# Shaping a nanobody interface against a Paenibacillus Cu-Zn superoxide dismutase

The starting design is a 123-residue nanobody that sits on a loop-rich surface of its target, a Cu-Zn superoxide dismutase from Paenibacillus. Every structure and binding effect described here is computed rather than measured.

Target sequence: MKSLTIIMTVSLGLLALTGCQNVKSAATTEAASPPSELKVSLIGMSGQSIGTAKLTSVQEGVQIELQVSGLTPGLHGLHFHEKAICEAPSFESAGAHFNPMKKEHGFLNPKGAHAGDLPNLVVDEQGNGKFNAITKAVVMLPNKSNSLLKQGGTSLVIHEKEDDLKTDPTGNSGKRIACGAVK

Starting nanobody: QVQLVESGGGLVQAGGSLRLSCTASGRTLSSDPMAWFRQAPGKERDRVSAIMSNNGNTWYHDSVKGRFTISRDNAKNTVYLQMNSLKPEDTAVYYCAALRYFGGGGEEDFDYWGQGTQVTVSS

Structure prediction before any mutation:
């Protein structure tokens, strides 16, 4: 395995910073035309609508605001997956976790995380889930390797069980119970 | 402004115990993942332990597993590192860090850092 591939290309994309502390070179790869927000509709295993997410490009990355219902109380794994294809009931069509940087699963894994890895969704006793977080691991500019809007898009997937946030490749989060195409 | 302040370091004999504290001010960090890092003289800074915000999921480097325990008290806005059975190899500056923007668990991914507290374990 060759260790230093992708990160170096980002810094090397003709980018150089000098003693003027100007970020002129970094600005060439920044979101010069940041995308607006995107609404994601999530469906459950029966194809029923269970809620929505709003994805917003912000300076720090992508803000995710999710509101869903009809789920079992407790913690559920939540991830971006590599394909914008949500075929109920299994959602296997969504592919694996979105992982353009070829890392292992999980924040707690020192070799992690996948770009698509997120904190768990908390679902209350009434079956309602609300989630609001910013991930800096992805963008919505379509021509970046870590773009949620890359060719073929991505999907936002809710899992049956808690993600342990460390066990490769899926955090033992179980089967997929909801999916929303991001395109 | 968010500040993380470590305390509880010092000099201890091998086999002894210390409890480090990391108290946040400027915002409530009860929802943020937290970690302890350490940097021994002449070495890179390494992650020692980490704890998630909402269910207490934890991680320990193999060199400290079974001896160190990370915990948090959200009412006090504080994260702890209980260090038992200390060895001279545990001598380092220990840093508390917090993750505000999710991304990864490496050193470069943490958004807030304390100034560090020295732990010295004598033989």

Residues are numbered sequentially along each chain, not by an antibody convention. Binder residues P33, M52, L99, F102 and F110 gather around target F107, while binder W59 covers target L108 and P110. On one flank, N55 and N57 of the binder's CDR2 loop hydrogen-bond to target E162. On the other, Y101 and D111 of CDR3 meet target K136 through packing and a salt bridge, respectively. Each new design is made from the best so far, called the working design, and compared with it.

## 1. G103N/G105A/F110W/D111N

In terms of predicted binding, G103N/G105A/F110W/D111N is a large step backward. The binder can no longer be placed reliably, so any explanation is inferred. D111N removes the charge paired with target K136, and replacing two glycines may restrict the turn of CDR3.

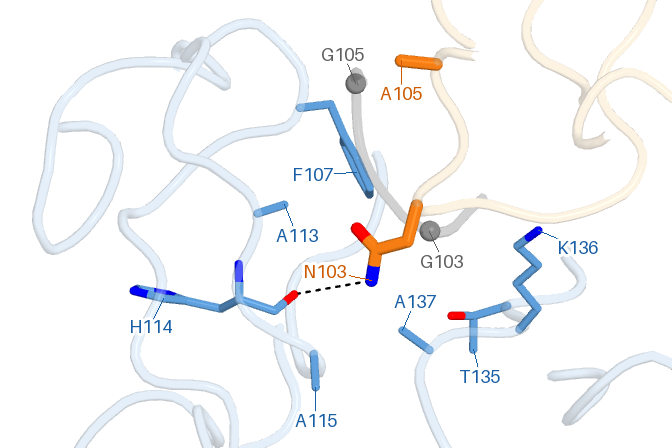
G103N and G105A near target F107, A113 and K136, with old side chains gray, new ones orange and target residues blue. Each close-up shows one of several predicted models, with close polar atoms joined by dashes; the text counts only contacts that most of the models share.

## 2. N54P/L99D

Compared with the working design, the binder carrying N54P/L99D shows a gain in predicted affinity. Binder N54 only grazes target L75, whereas proline rests its nonpolar ring against it, a plausible source of the gain. D99 gives up the leucine's packing against target F107, and binder F102 loses backbone hydrogen bonds, although Y101 gains one to target K136. Both changes enter the working design, their separate effects unknown.

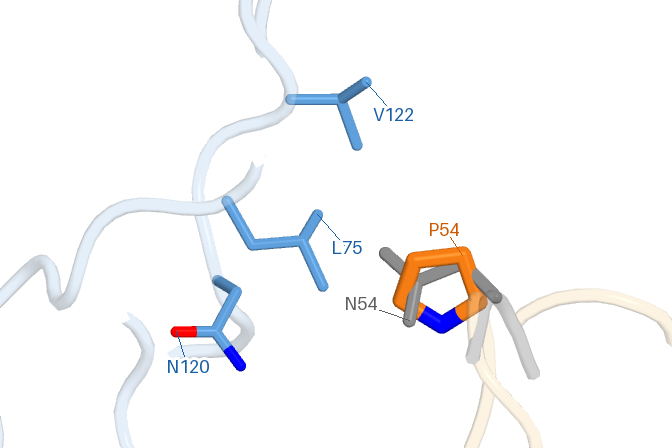
N54P beside target L75, N120 and V122.

## 3. A50L/N57Y/F102A/G105N

What A50L/N57Y/F102A/G105N does to modelled binding is weaken it sharply. No dependable arrangement of the complex emerges. F102A deletes the ring lying against target F107, P119 and A133, which is probably costly, but the other changes may share the blame.

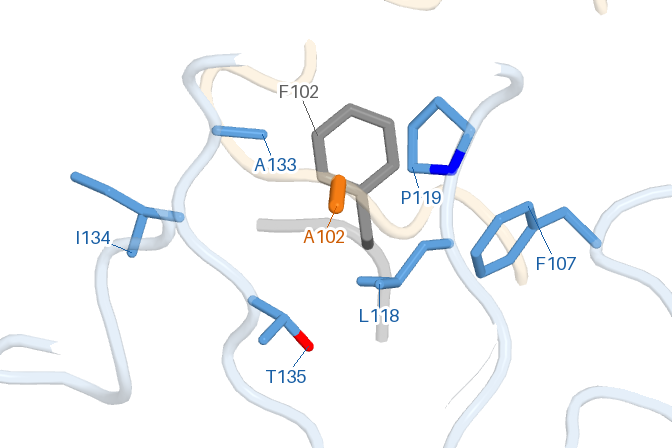
F102A among target F107, P119 and A133.

## 4. M52Y/N57R/F102Y/G105W

M52Y/N57R/F102Y/G105W lowers this binder's predicted affinity. The new contacts look reasonable: R57 forms a salt bridge with target E162, W105 covers the target loop from F107 to P110, and both tyrosines retain most of the earlier packing. However, binder R47 and T58 lose hydrogen bonds to target L108 and K166, perhaps because the added bulk disturbs the fit.

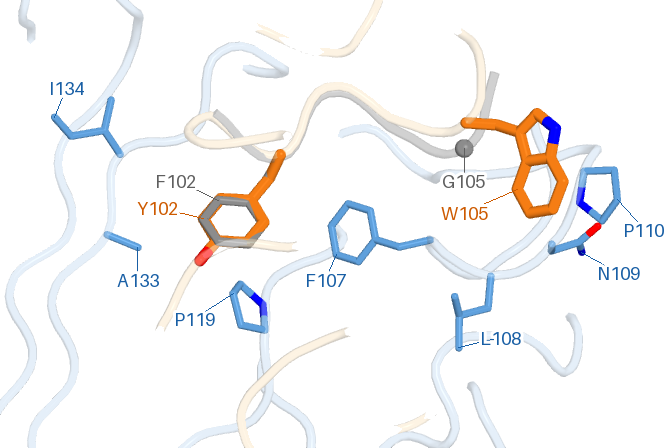
F102Y and G105W with target F107, L108, P110 and P119.

## 5. M52I/G105F

M52I/G105F is predicted to be strongly unfavorable for binding. In the working design, M52 lies against target F107, L108, P119 and L165, and G105 shares a backbone hydrogen bond with target G112. The altered binder's position is too uncertain for contacts to explain the loss.

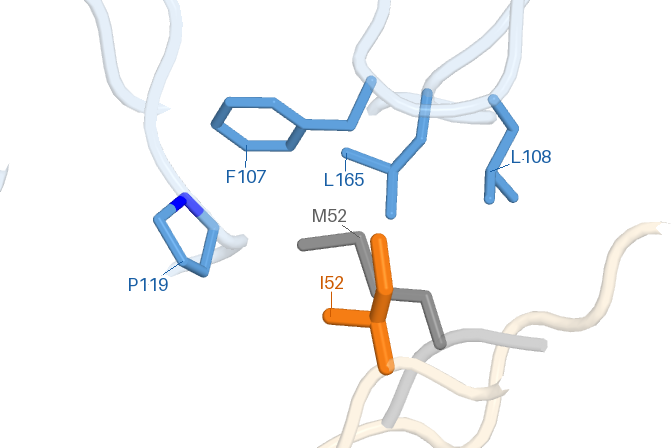
M52I among target F107, L108, P119 and L165.

## 6. N57K/G105F

For computed binding, N57K/G105F is a major setback from the working design. K57 turns a hydrogen bond with target E162 into a salt bridge, and F105 trades the bond to target G112 for contact with N109 and P110. Meanwhile, binder R47 loses its hydrogen bonds to the backbone of target F107 and L108, and binder M52 leaves target P119. These losses may outweigh the gains.

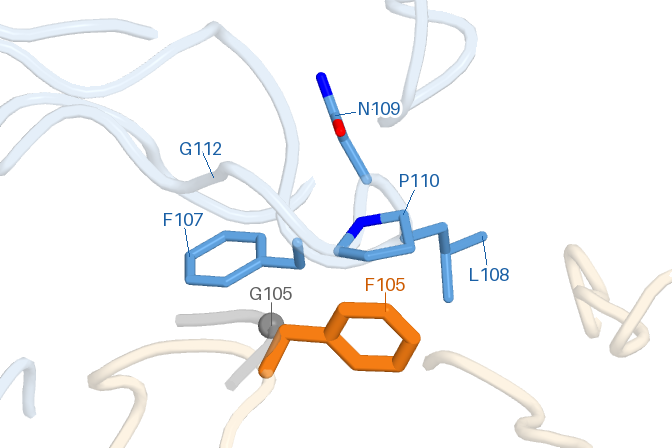
G105F beside target N109, P110 and G112.

## 7. N55G/G105F

Relative to the working design, the binder with N55G/G105F shows a loss of predicted affinity. F105 spreads across target F107 through P110, but G55 lacks the side chain that bonds to target E162. Binder R47 and M52 suffer the same losses as in design 6, suggesting that the shared phenylalanine has a cost in this setting.

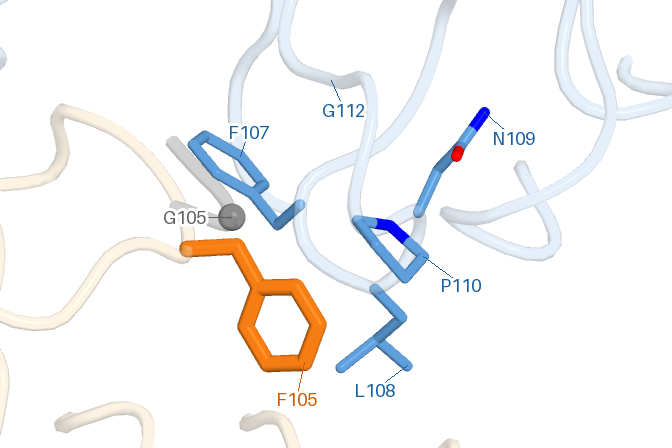
G105F along target F107, L108, N109 and P110.

## 8. N55W/Y101Q

The expected effect of N55W/Y101Q is to weaken binding greatly. The changes remove an amide bonded to target E162 and an aromatic ring lying against target E60, I134 and K136. Both flanks may suffer, though there is no trustworthy structure to confirm it.

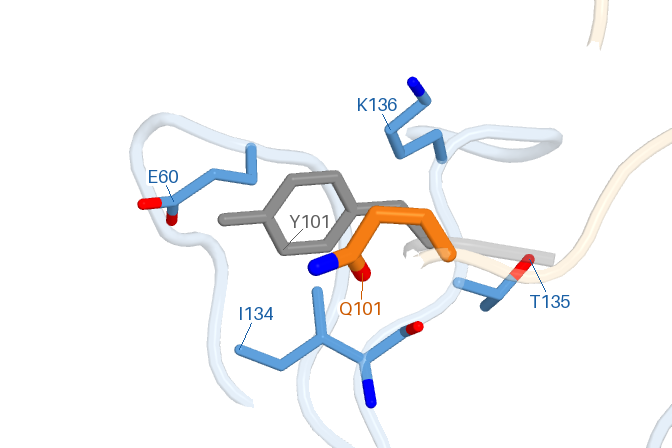
Y101Q near target E60, I134 and K136.

## 9. L29I/M52F/F102L/G105F

L29I/M52F/F102L/G105F lowers computed affinity substantially. The binder shifts on the target, and F52 keeps only target L108 from the methionine's hydrophobic patch. L102 leaves target F107, which F105 now touches, and binder N57 loses its bond to target E162. Position 29 makes no lasting contact either way, so the repacking around target F107 is the likelier cause.

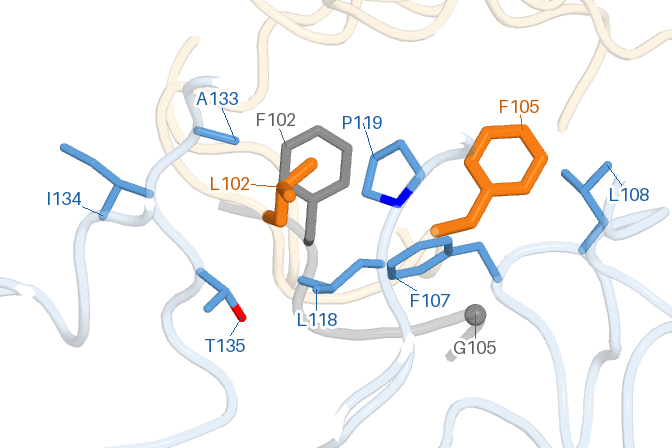
F102L and G105F with target F107, L108, P119 and I134.

## 10. W59L/F102M/G104Y/G105N

W59L/F102M/G104Y/G105N is highly unfavorable for predicted binding. How this binder would sit is unresolved. It sheds the aromatic rings that cover target L108, P110, F107 and P119, and also two CDR3 glycines, so both packing and loop shape may be affected.

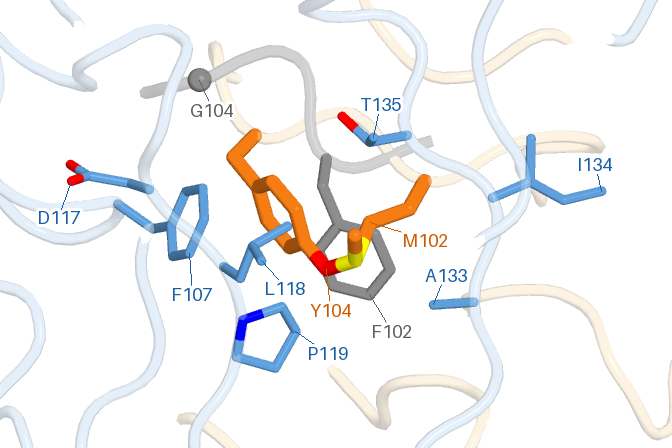
F102M and G104Y near target F107, P119 and A133.

## 11. N55R/N57L/Y101L/G103D

In modelled binding, N55R/N57L/Y101L/G103D falls far behind the working design. L101 preserves the tyrosine's contacts, and D103 adds a salt bridge to target K136. Yet R55 and L57 both abandon target E162, settling against target L75 and against D164 and L165, respectively. Depriving that carboxylate of its hydrogen-bond donors may cost more than the new bridge returns.

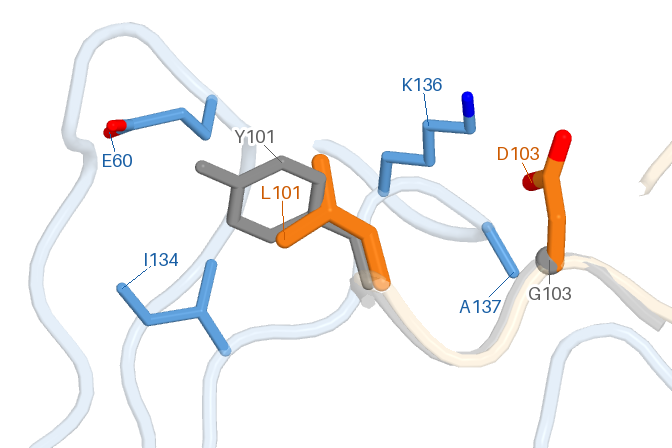
Y101L and G103D near target E60, I134 and K136.

## 12. P33L/M52I/N55G/N57K

Against the working design, the binder carrying P33L/M52I/N55G/N57K gains predicted affinity. A salt bridge from K57 replaces the asparagines' hydrogen bonds to target E162. I52 holds target F107, L108 and L165, while L33 only brushes the surface. Binder P54 now also reaches target N120 and V122, possibly helped by the flexibility of G55.

All four changes are carried forward. Three appear earlier in losing designs, each paired with G105F, which shows that a poor combination need not condemn its parts.

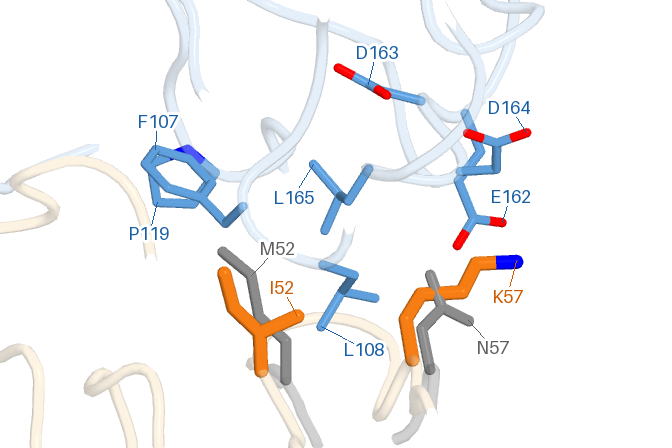
M52I and N57K with target F107, L108, E162 and L165.

## 13. D99Q/G105F

What D99Q/G105F does to predicted binding is strengthen it. F105 lays its ring across target F107 through P110, while Q99 makes only glancing contact. Binder R47 again loses hydrogen bonds but regains contact with target P110, and binder F102 recovers a backbone bond to target I134.

Both changes join the working design. The phenylalanine may cost less now because the glycine's bond to target G112 is already absent in design 12, although removing the charge at binder position 99 could also matter.

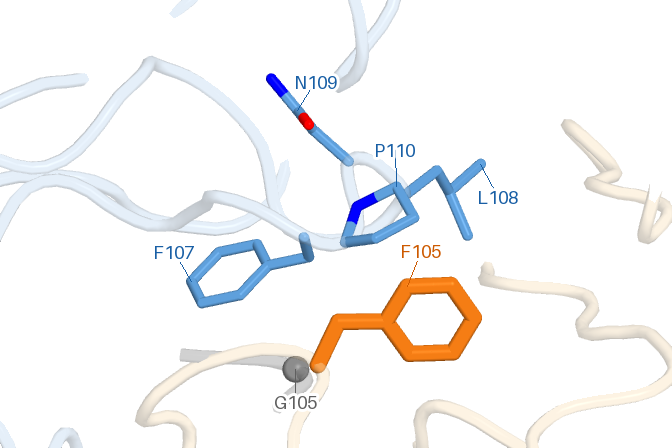
G105F against target F107, L108, N109 and P110.

## 14. I52F/F102L

I52F/F102L cuts the binder's expected affinity steeply. F52 keeps the isoleucine's partners and adds target P119, but L102 loses contact with target A133 and the hydrogen bond to T135. Binder P54 also leaves target N120. A larger residue at one position apparently cannot compensate for a smaller one at the other.

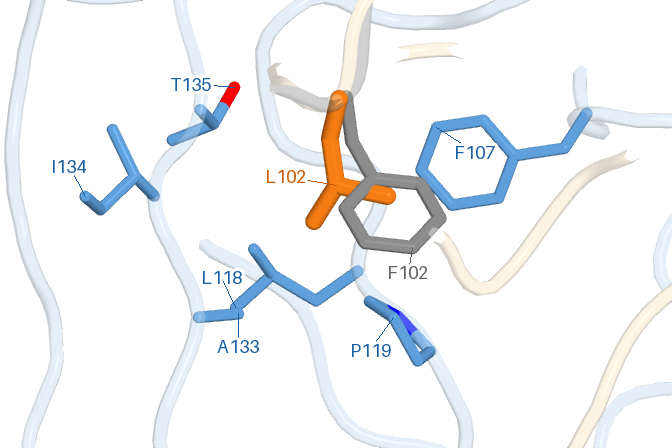
F102L among target F107, P119, A133 and T135.

## 15. K57N/F102V

K57N/F102V is very unfavorable for computed binding. N57 reduces the salt bridge with target E162 to a hydrogen bond. The short valine still touches target F107 and P119 but loses A133 and the backbone bonds along I134 to K136. Binder D111 also loses its bridge to target K136, so both flanks appear to loosen.

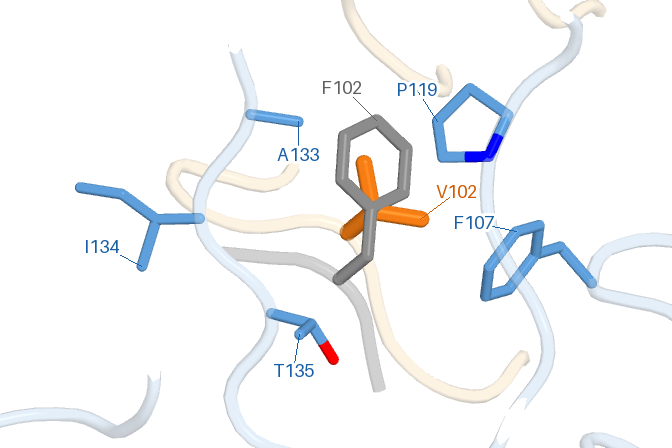
F102V among target F107, P119, A133 and I134.

## 16. S53G/F102L

In terms of predicted binding, S53G/F102L is a step backward. Position 53 scarcely reaches target P119 with either residue. L102 retains the backbone hydrogen bonds but misses target A133, suggesting that the phenylalanine's reach matters, although the glycine could also loosen CDR2.

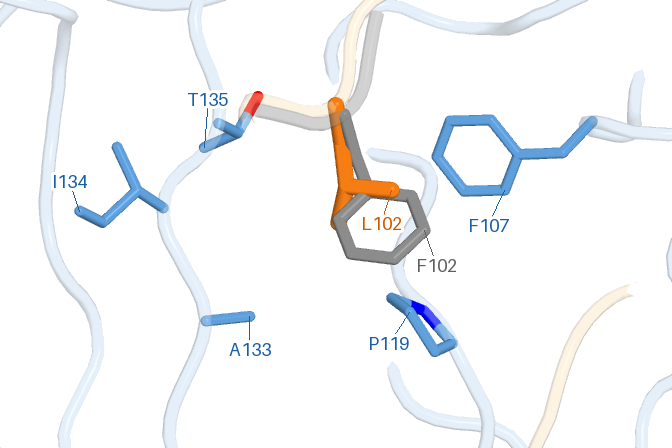
F102L beside target F107, P119 and A133.

## 17. G55T/T58G/F102M/D109T

Compared with the working design, the binder carrying G55T/T58G/F102M/D109T shows a large loss of predicted affinity. T55 meets target L75 while binder P54 loses it, as if the two compete. G58 drops the backbone bond to target K166, and M102 misses target A133. T109 keeps its backbone bond to target K136, making it a less obvious suspect.

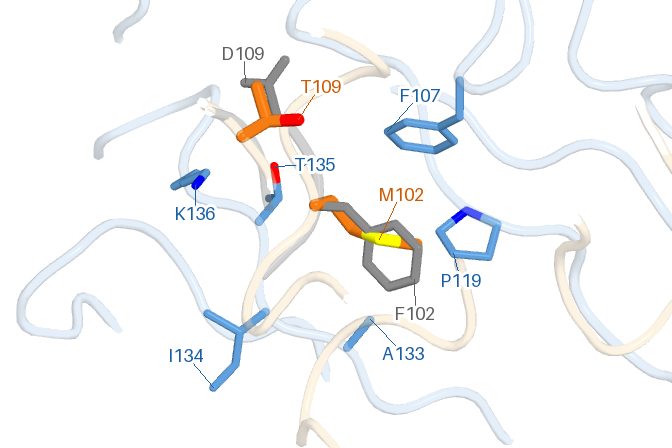
F102M and D109T with target F107, P119, A133 and K136.

## What the target asks of a binder

Design 13 is the best overall and is predicted to bind far better than the start, with a confidently modelled interface. It carries P33L/M52I/N54P/N55G/N57K/L99Q/G105F.

Final sequence: QVQLVESGGGLVQAGGSLRLSCTASGRTLSSDLMAWFRQAPGKERDRVSAIISPGGKTWYHDSVKGRFTISRDNAKNTVYLQMNSLKPEDTAVYYCAAQRYFGGFGEEDFDYWGQGTQVTVSS

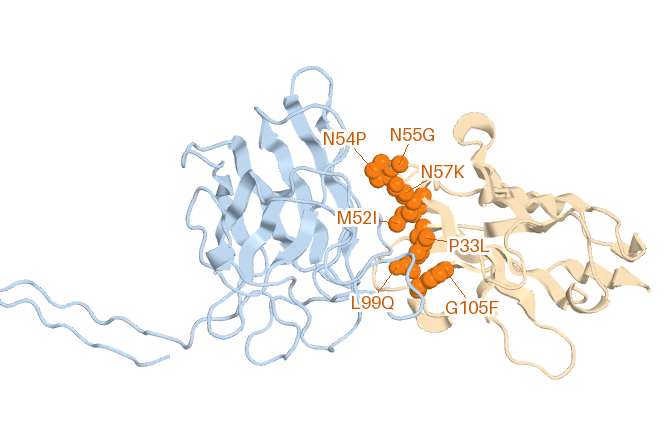
The final complex, with the target pale blue, the binder pale orange and side chains that differ from the start as orange spheres.

The predictions favor hydrophobic cover for the target loop from F107 to P110, supplied by an aliphatic I52 and the aromatic W59, F102 and F105 of the binder, with framework R47 at the edge. Binder F102 also reaches target P119 and A133 while its backbone bonds to the adjoining segment. Every design replacing it fares worse, even with tyrosine, though none changes it alone. F105 is conditional, appearing in an improved design only alongside Q99 and the remodelled CDR2.

Around this core, the predictions favor a compact, nonpolar P54 against target L75 and V122, a small neighbor at binder position 55, and a positive K57 opposite target E162. Binder T58 offers a backbone bond to target K166, while the aromatic Y101, the backbone of D109 and the acidic D111 hold target K136.

They disfavor combinations that shrink binder F102, put an aromatic ring at position 52, or strip target E162 or K136 of polar partners. Because all changes come in groups, these preferences describe residues that work together, and an added contact is best judged alongside whatever it displaces.